# Redesigning an antibody Fv against a PaaI family thioesterase

Our target is a PaaI family thioesterase from Brevibacterium; the sequence shown may be one domain of it.

Target: MIRKYRPVHGGAHVVIAESLASLHSYFISGRPVVGVDLNATHVRAAKDGHVHATATLNHHGRTMINHEVRMTDDEGRLLSIVRITNMVLGAKR

Starting antibody Fv, VH and VL, each chain numbered sequentially: VH: QVQLVQSGAEVRKPGASVTVSCKTSGYSFSLLVIVWVRQAPGQGLEWMGVIIPALDKTYFAQKFKGRVTLTRDTSTSTVFMELSSLRSDDTAIYYCARFRYELDGSILVPRFDFWGQGTLVTVSS VL: DIVMTQSPLSLPVTPGEAASISCRSSQSLEVPQGLNYLDWYLQKPGQSPQLLIYLASKRFTGVPHRFSGSGSGTEFTLKISRVEAEDVGVYYCMQTMVNPTFGQGTKVEIK

In silico complex, binder last:
């Protein structure tokens, strides 16, 4: 999944990534979710231009869902990698 | 400010299809998530489905799977809802609305905060 | 599907009077974090629905303070402390726990 966003400073990469992962987790589980773990690695400063986000589903369990979101520049160079774990709220044990 | 402007009223015969458009403005289209809700005359509200441009995904209420198609045109910031195999009980006002998905403290809090003006679709013989 | 049941279905009020609308869900809308996934919407005559309350008790931007929401689990209440003429319309509760569903609506009218 690839989305184009106007450039914003580095903290916004994390917000965008968590929001996309949480949105996907909500729909594939059919239930509310909360972020319980987030890890971000910023490997390149953002330049002028757009940031592209690509979310990959790593794990879809009953109660835990994990995504990786890769943020790239217009030239395809990696800017950030964010991993997000959501917990499904109200899930039966 | 987010605005959602829908296409005009439609009349169709049973068995036909209809497409309703929802033109968006006031927010980045790539970040918008649009739900569709309908209301039969004198009846309540019924959620139909959602289109998520950022994930290239659509999800539907079970009742509408197989009959509803949601698409988008990014160049015009417009979302389209097509309902096929129309029946008389599909007569309703069809609304598009923004699905608010921004996080509150890492918690996704869904709500429909801005609505289009509605499109009457009449299905009659 | 979670079934949402509203009462009353019709509520005639005198301007300045308080109003109370109940919403019951077939399953709990409360998560262990204490949040309740319940919205309230108002549809004024001839208009689209508008969001009033989300998470059972949070007022949406621009909603007058005479509107308040409360409740948890399976029982929720919307209160209007002093009904005004502009408050007439149909009020809907909606759950967002699992695939959104609406209550039948409560029609508030000036009598």
């Amino acid at each position: 999944m690839i989305r184009k966003y106007r450039p914003v400073h580095g903290g916004a990469h994390v917000v965008i990534a968590e929001s996309l992962a949480s949105l996907h987790s909500y729909f594939i589980s059919g239930r509310p979710v909360v972020g319980v773990d987030l890890n971000a690695t910023h490997v390149r400063a953002a330049k002028d231009g757009h940031v592209h986000a690509t979310a990959t589903l790593n794990h879809h369990g009953r109660t835990m869902i994990n995504h990786e979101v890769r943020m790239t520049d217009d030239e395809g160079r990696l800017l950030s990698i964010v991993r997000i774990t959501n917990m499904v709220l109200g899930a039966k044990r | 400010q987010v605005q959602l402007v829908q296409s005009g009223a439609e009349v169709r015969k049973p068995g036909a299809s209809v497409t309703v458009s929802c033109k968006t403005s006031g927010y980045s289209f790539s970040l918008l998530v649009i739900v569709w809700v309908r209301q039969a005359p004198g009846q309540g509200l019924e959620w139909m489905g959602v289109i998520i441009p950022a994930l290239d995904k659509t999800y539907f209420a079970q009742k509408f799977k197989g009959r509803v198609t949601l698409t988008r045109d990014t160049s015009t910031s417009t979302v389209f809802m097509e309902l096929s195999s129309l029946r008389s009980d599909d007569t309703a006002i069809y609304y598009c609305a923004r699905f608010r998905y921004e996080l509150d403290g890492s918690i996704l809090v869904p709500r429909f905060d801005f609505w289009g003006q509605g499109t009457l679709v009449t299905v009659s013989s | 599907d979670i079934v949402m049941t509203q009462s009353p279905l019709s509520l005639p009020v005198t301007p300045g009077e308080a109003a109370s609308i109940s919403c019951r869900s077939s399953q709990s809308l409360e998560v262990p974090q204490g949040l309740n996934y319940l919205d309230w919407y108002l549809q004024k005559p001839g208009q689209s629905p508008q969001l009033l309350i989300y998470l059972a008790s949070k007022r949406f931007t621009g909603v007058p303070h005479r509107f308040s929401g409360s409740g948890s689990g399976t029982e929720f209440t919307l209160k209007i402390s002093r009904v005004e003429a502009e408050d007439v319309g149909v009020y809907y509760c909606m759950q967002t726990m699992v695939n959104p569903t609406f209550g039948q609506g409560t029609k508030v009218e000036i009598k």

Every structure and every binding outcome here is computed, not measured, and any of them may be wrong.

## VH L31E with VL V98G

We begin with two substitutions on the starting design: L31E in CDR-H1 and V98G in CDR-L3. Together they are predicted to improve binding, so this variant becomes the running best. VH L31 sits against the target's Y5. Its replacement, E31, turns to the target's R3 and forms a salt bridge. VL position 98 only grazes the target before and after. Opposite charges attract, which probably helps at position 31, but the two substitutions are not tested apart.

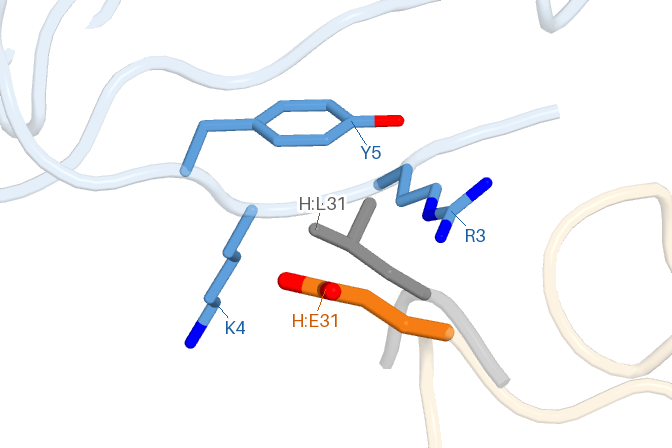
Close-up of VH L31E, with the old side chain in gray, the new one in orange and the target's R3, K4 and Y5 in blue. These views use one predicted model apiece and draw its polar contacts as dashes; the text follows the consensus of the predictions, so the two can differ.

## VH F99Y with VH L108Y

Now two tyrosines go into CDR-H3, F99Y and L108Y. Predicted binding is far weaker, and the running best stays. Y99 gains a hydrogen bond to the target's Y26 but gives up packing on L23. L108 had rested on the target's S22, L23 and Y26 and shared a backbone hydrogen bond with V33; Y108 loses that bond and meets E18 and S22 instead. Perhaps the added hydroxyls suit this greasy surface poorly. Which tyrosine costs more, we cannot say.

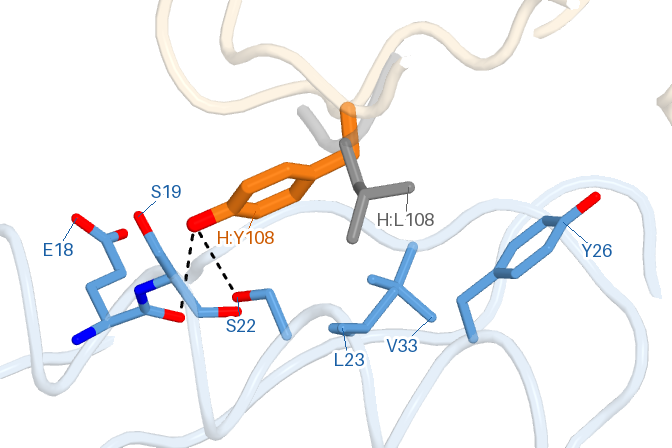
Close-up of VH L108Y with the target's E18, S19, S22, L23, Y26 and V33.

## VH V50T, I52P, D56E and Y59N

Four substitutions come together in CDR-H2: V50T, I52P, D56E and Y59N. This variant is predicted to bind far more weakly and is dropped. T50 and P52 still pack on the target's F27, as V50 and I52 did. At position 56, a light touch on the target's M1 becomes a light touch on H24. The visible loss is at position 59, where tyrosine hydrogen-bonds to the target's H24 and packs on F27 and I28, while asparagine merely brushes F27. A small polar side chain likely covers less of that surface, though the four changes cannot be separated.

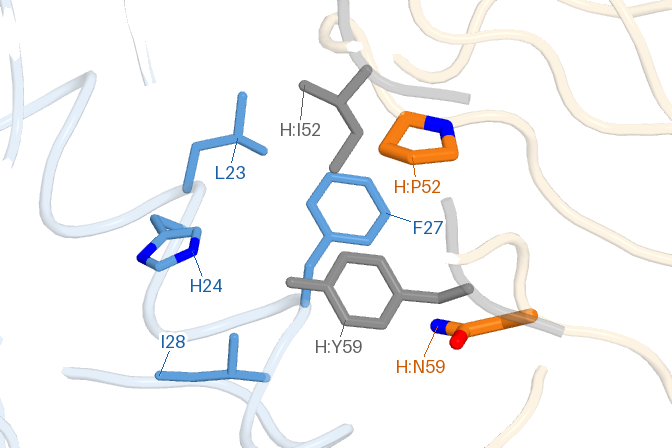
Close-up of VH Y59N and VH I52P with the target's L23, H24, F27 and I28.

## VL Q33W

Over to the light chain, where Q33W puts a tryptophan in CDR-L1. It is predicted to impair binding, so the running best is unchanged. Q33 lies against the target's L89; W33 lies against V34 instead. Elsewhere, VH Y101 loses its hydrogen bond to the target's R3, and VH L108 loses its backbone bond with V33. The bulk of tryptophan may be disturbing the neighboring heavy-chain contacts.

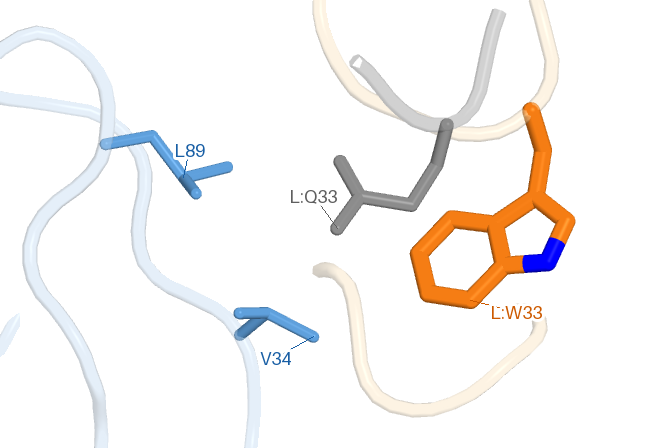
Close-up of VL Q33W with the target's V34 and L89.

## VH Y101I

Back in CDR-H3, Y101I swaps an aromatic ring with a hydroxyl for a branched aliphatic side chain. Predicted binding is weaker, and we keep the running best. Y101 packs on the target's L23 and hydrogen-bonds to R3. I101 keeps L23 and adds Y26 and F27, yet the R3 bond goes, and so does the bond between VH Y59 and the target's H24. Isoleucine has no polar group to offer R3, which is a plausible reason for the loss.

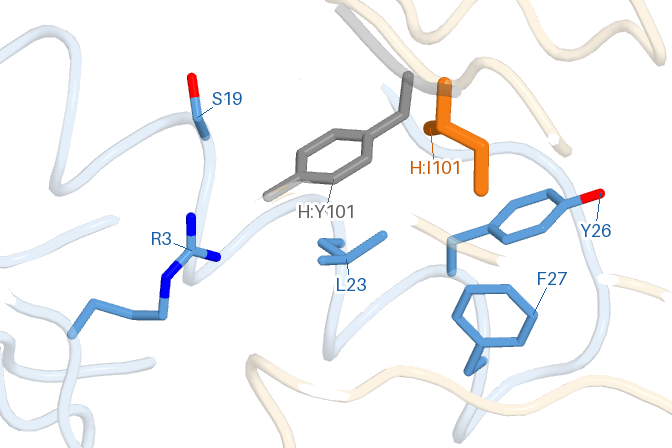
Close-up of VH Y101I with the target's R3, S19, L23, Y26 and F27.

## VL M97F

In CDR-L3, M97F replaces a flexible side chain with an aromatic one. This variant is predicted to bind more tightly and is carried forward as the running best. M97 packs on the target's P32 alone, whereas F97 reaches R31, P32 and G90. This is a single substitution, so the predicted gain belongs to it. The likely reason is that the larger aromatic side chain covers more of the target's loop.

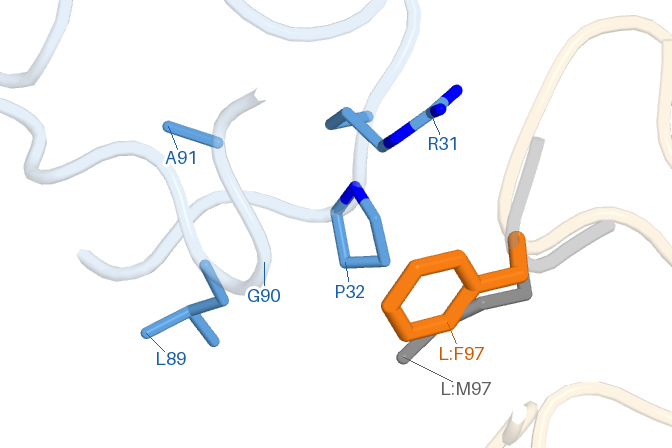
Close-up of VL M97F with the target's R31, P32, L89, G90 and A91.

## VH F99I

What if position 99 in CDR-H3 stays hydrophobic but loses its ring? F99I is predicted to weaken binding, and the running best holds. F99 packs on the target's L23, Y26 and F27; I99 keeps L23 and F27 but not Y26. The whole binder also shifts: VH I52 trades the target's F27 for H24, and VH L55 leaves L23. Isoleucine is smaller and not aromatic, so it probably fills this spot less well.

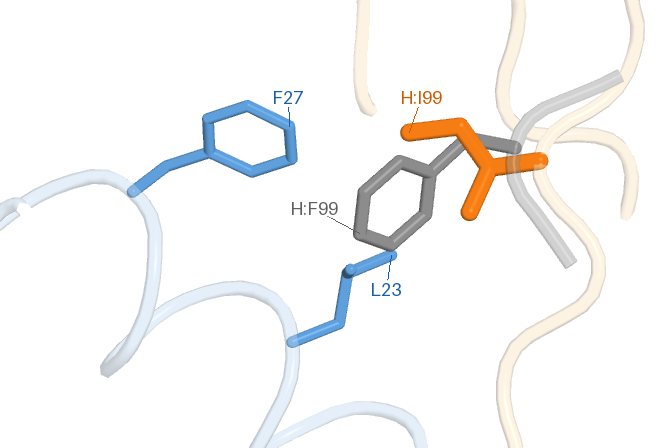
Close-up of VH F99I, the old binder laid onto the new pose, with the target's L23 and F27.

## VH I34V

I34V, in CDR-H1, trims a side chain slightly. Predicted binding is about the same, so the substitution is not adopted. Neither I34 nor V34 makes a steady contact with the target, and a small change of size away from the interface would be expected to matter little.

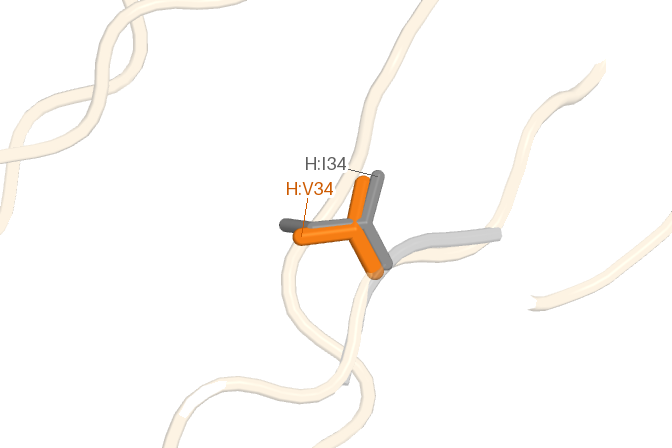
Close-up of VH I34V, where no target residue is close enough to be drawn.

## VH L55Y, F99L and G105V with VL F97Y

Here four substitutions span both chains: L55Y in CDR-H2, F99L and G105V in CDR-H3, and F97Y in CDR-L3. The variant is predicted to bind far more weakly, and the running best remains. The side chain of Y55 gains hydrogen bonds to the backbone of the target's L20 and A21, but leaves M1 and L23. L99 keeps only F27. V105 touches the target's V34 as lightly as glycine did, and Y97 adds a side-chain bond to the backbone of G90. The new polar contacts apparently don't repay the lost hydrophobic packing, but no single change can be blamed.

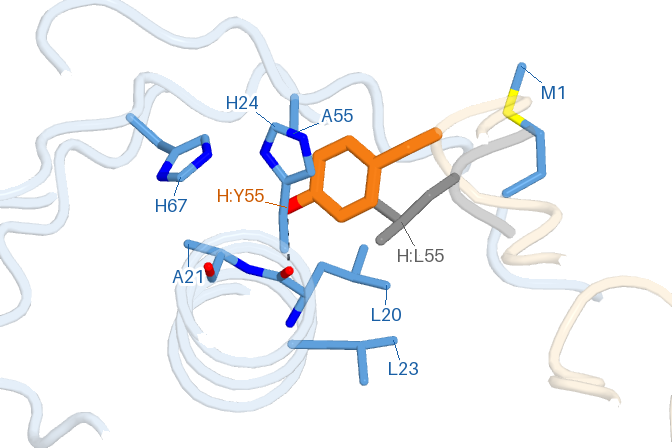
Close-up of VH L55Y with the target's M1, L20, A21, L23, H24, A55 and H67.

## VH S106G

S106G, in CDR-H3, removes a side chain altogether. There is no real change in predicted binding, and the running best stays as it is. S106 hydrogen-bonds to the target's E18 and packs on G35; G106 gives up both. What survives is the backbone hydrogen bond with G35, which needs no side chain. The serine's own contacts seem to be worth little here.

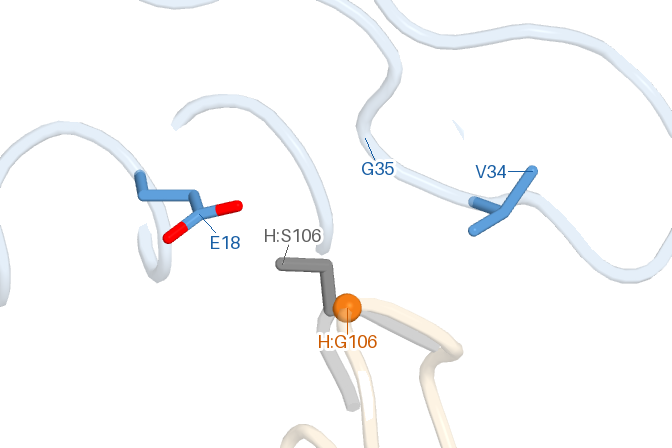
Close-up of VH S106G with the target's E18, V34 and G35.

## VH Y59V and I107L with VL Q27H and T96W

Another set of four: Y59V in CDR-H2, I107L in CDR-H3, Q27H in CDR-L1 and T96W in CDR-L3. Predicted binding is much weaker, so none is kept. V59 holds the target's F27 but drops I28. L107 only skims V33, V34 and L89, where I107 had packed on V34. Position 27 loses a faint touch on R31. W96 keeps its backbone's hydrogen bond to Y26 and packs there too. Valine's smaller size at position 59 may be part of the problem, but the contacts don't settle it.

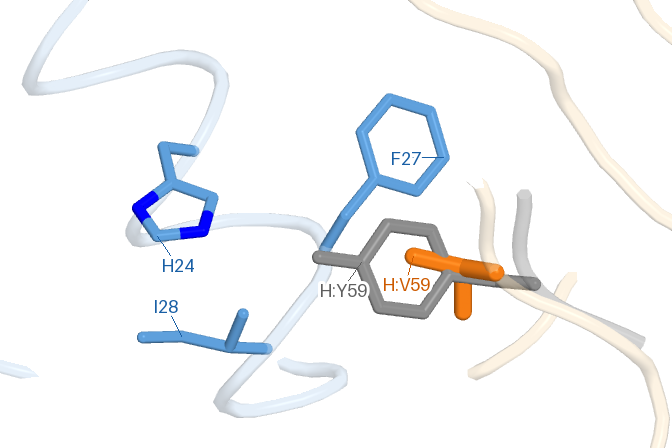
Close-up of VH Y59V with the target's H24, F27 and I28.

## VH I107L with VL Y37F

I107L returns, this time paired with Y37F in CDR-L1. The pair leaves predicted binding about where it was, and the running best does not move. L107 packs on the target's V34 just as I107 does, and F37 packs on P32 just as Y37 does. Similar size and greasiness probably explain the tie. The tyrosine's hydroxyl had no recorded bond to lose.

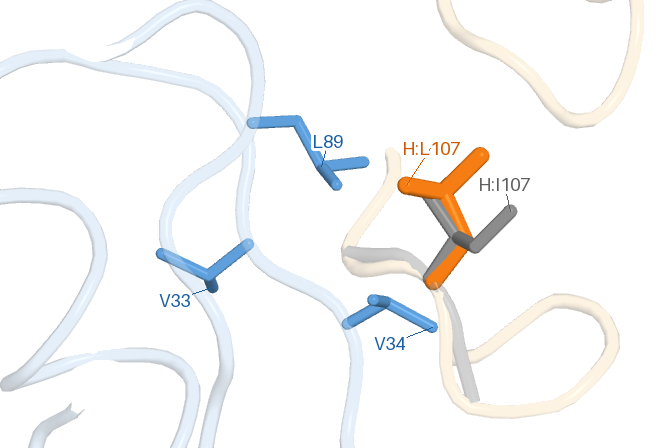
Close-up of VH I107L with the target's V33, V34 and L89.

## VH S106G, I107L and L108F with VL Y37F

Next, S106G, I107L and Y37F are combined with a new substitution in CDR-H3, L108F. The combination is predicted to improve binding and becomes the running best. F108 keeps the target's S22, L23 and Y26, keeps the backbone hydrogen bond with V33, and now packs on V33 as well. VH V33 and VH I52 also gain contact with the target's L23. Since the other three changes looked neutral earlier, suspicion falls on the larger, fully hydrophobic F108. It is never tried alone, however, so the credit stays shared.

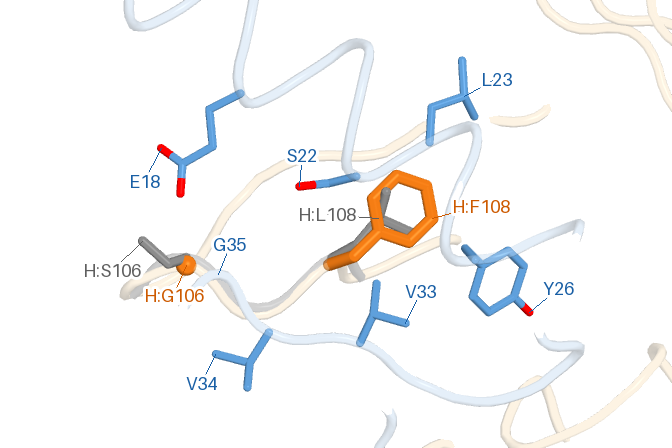
Close-up of VH L108F and VH S106G with the target's E18, S22, L23, Y26, V33, V34 and G35.

## VL F37W

F37W puts a still larger aromatic residue at this CDR-L1 position. Predicted binding is weaker, and F37 stays. Both side chains pack on the target's P32, so the contacts don't explain the drop. Tryptophan's extra bulk may simply fit less well.

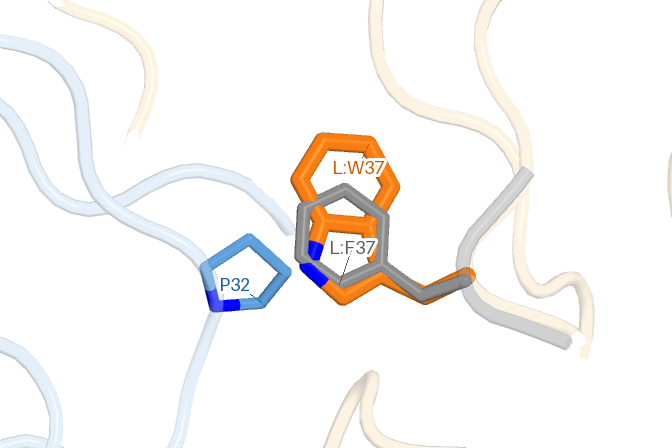
Close-up of VL F37W with the target's P32.

## VH Y101F

Y101F, in CDR-H3, keeps the ring and removes only the hydroxyl. The variant is predicted to bind more weakly, and the running best stands. F101 actually gains packing, adding the target's S22 and Y26 to L23. Meanwhile VH V33 and I52 lose L23, and VH L103 loses E18. Losing the polar hydroxyl may matter, but the running best shows no hydrogen bond from Y101, so the cause is uncertain.

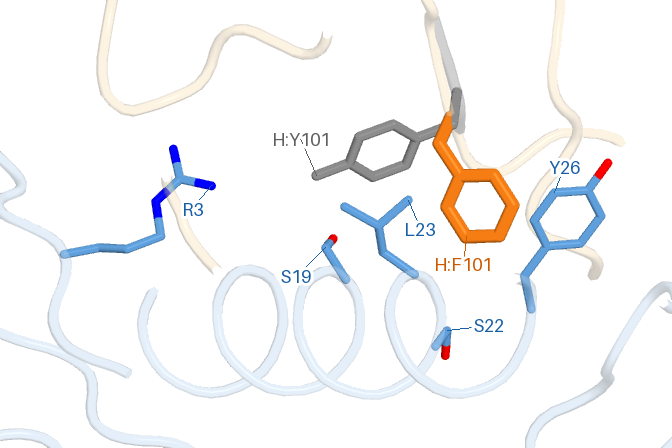
Close-up of VH Y101F with the target's R3, S19, S22, L23 and Y26.

## VH A54P

With A54P, a rigid proline enters CDR-H2. Predicted binding is essentially level, so alanine is retained. A54 has only fleeting contact with the target's M1, I2 and L20, and P54 has much the same with M1 and L20. VH V33 loses its packing on L23, with no visible penalty. A side chain this lightly engaged probably has little to lose.

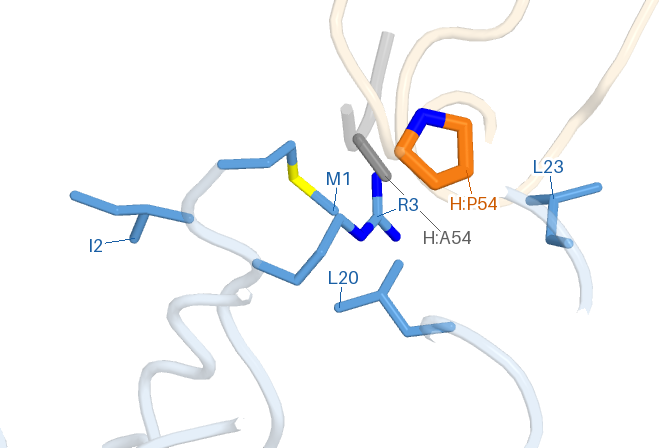
Close-up of VH A54P with the target's M1, I2, R3, L20 and L23.

## VH F99L with VH F108D

Two CDR-H3 substitutions follow, F99L and F108D. Predicted binding is far weaker, and the running best is kept. L99 packs on the target's L23 and F27 but not Y26. D108 loses all of F108's packing and the backbone bond with V33, and it sits near E18, which carries the same charge. The binder shifts, and the side chains of VH S28 and S30 pick up hydrogen bonds to the backbone of the target's V51 and A53. Like charges repel, so D108 is a likely culprit, though F99L changes alongside it.

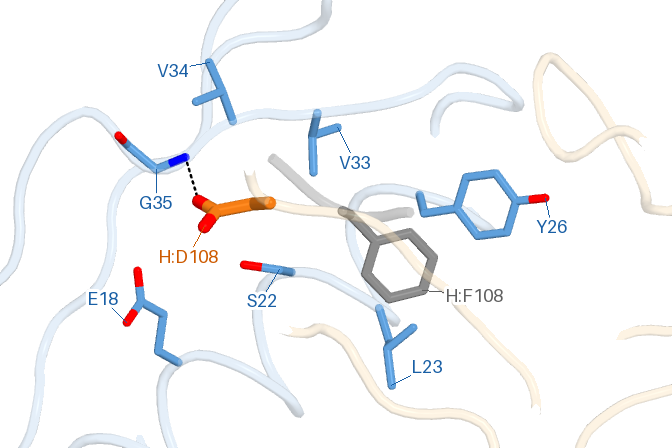
Close-up of VH F108D with the target's E18, S22, L23, Y26, V33, V34 and G35.

## VH A54I

A54I tries a larger hydrophobic residue at the same CDR-H2 position as the proline. Predicted binding is about the same, and the running best is unchanged. I54 now packs firmly on the target's L20, while VH V33 again loses L23. The gain and the loss may roughly cancel.

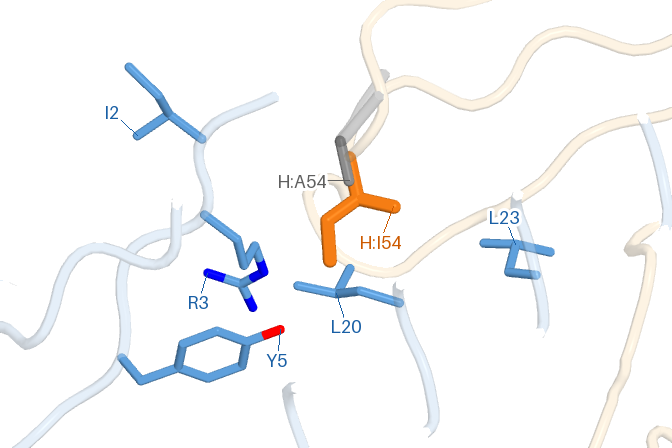
Close-up of VH A54I with the target's I2, R3, Y5, L20 and L23.

## The design we end with

The overall best is the variant that brought in VH S106G, I107L, L108F and VL Y37F, on top of VH L31E, VL V98G and VL M97F. It is predicted to bind far more tightly than the starting design.

Final design, VH and VL: VH: QVQLVQSGAEVRKPGASVTVSCKTSGYSFSELVIVWVRQAPGQGLEWMGVIIPALDKTYFAQKFKGRVTLTRDTSTSTVFMELSSLRSDDTAIYYCARFRYELDGGLFVPRFDFWGQGTLVTVSS VL: DIVMTQSPLSLPVTPGEAASISCRSSQSLEVPQGLNFLDWYLQKPGQSPQLLIYLASKRFTGVPHRFSGSGSGTEFTLKISRVEAEDVGVYYCMQTFGNPTFGQGTKVEIK

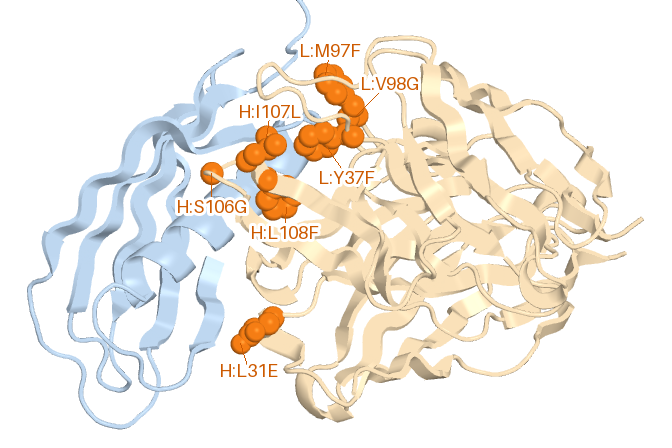
The whole final complex, with the target in pale blue, the binder in pale orange and the side chains that differ from the start as orange spheres.

## What this target wants from a binder

The predictions favor a hydrophobic, largely aromatic heavy-chain surface over the target's L23, Y26 and F27. At VH 99, phenylalanine is preferred: isoleucine alone weakens predicted binding, and tyrosine and leucine appear only in combinations that do much worse. At VH 108, phenylalanine looks best, though only as part of a group, while tyrosine and aspartate both sit in poor pairs. Avoid an acid there, close to the target's E18.

VH 101 favors tyrosine, since both isoleucine and phenylalanine cost predicted binding. Keeping tyrosine at VH 59 and leucine at VH 55 is the cautious choice, as their replacements were tried only within losing sets. Near the target's R3, an acidic residue at VH 31 is promising, with the caveat that it arrived with a second change.

On the light chain, phenylalanine at position 97 has the clearest support, covering the loop at R31, P32 and G90. Position 37 accepts tyrosine or phenylalanine against P32, but tryptophan is disfavored there, as it is at position 33.

Some positions leave room to maneuver. VH 34 and 54 tolerate the changes tried, and VH 106 can be serine or glycine while its backbone bond to G35 holds. Above all, new hydrogen bonds or extra contacts are no guarantee: several variants gain them and are still predicted to bind more weakly.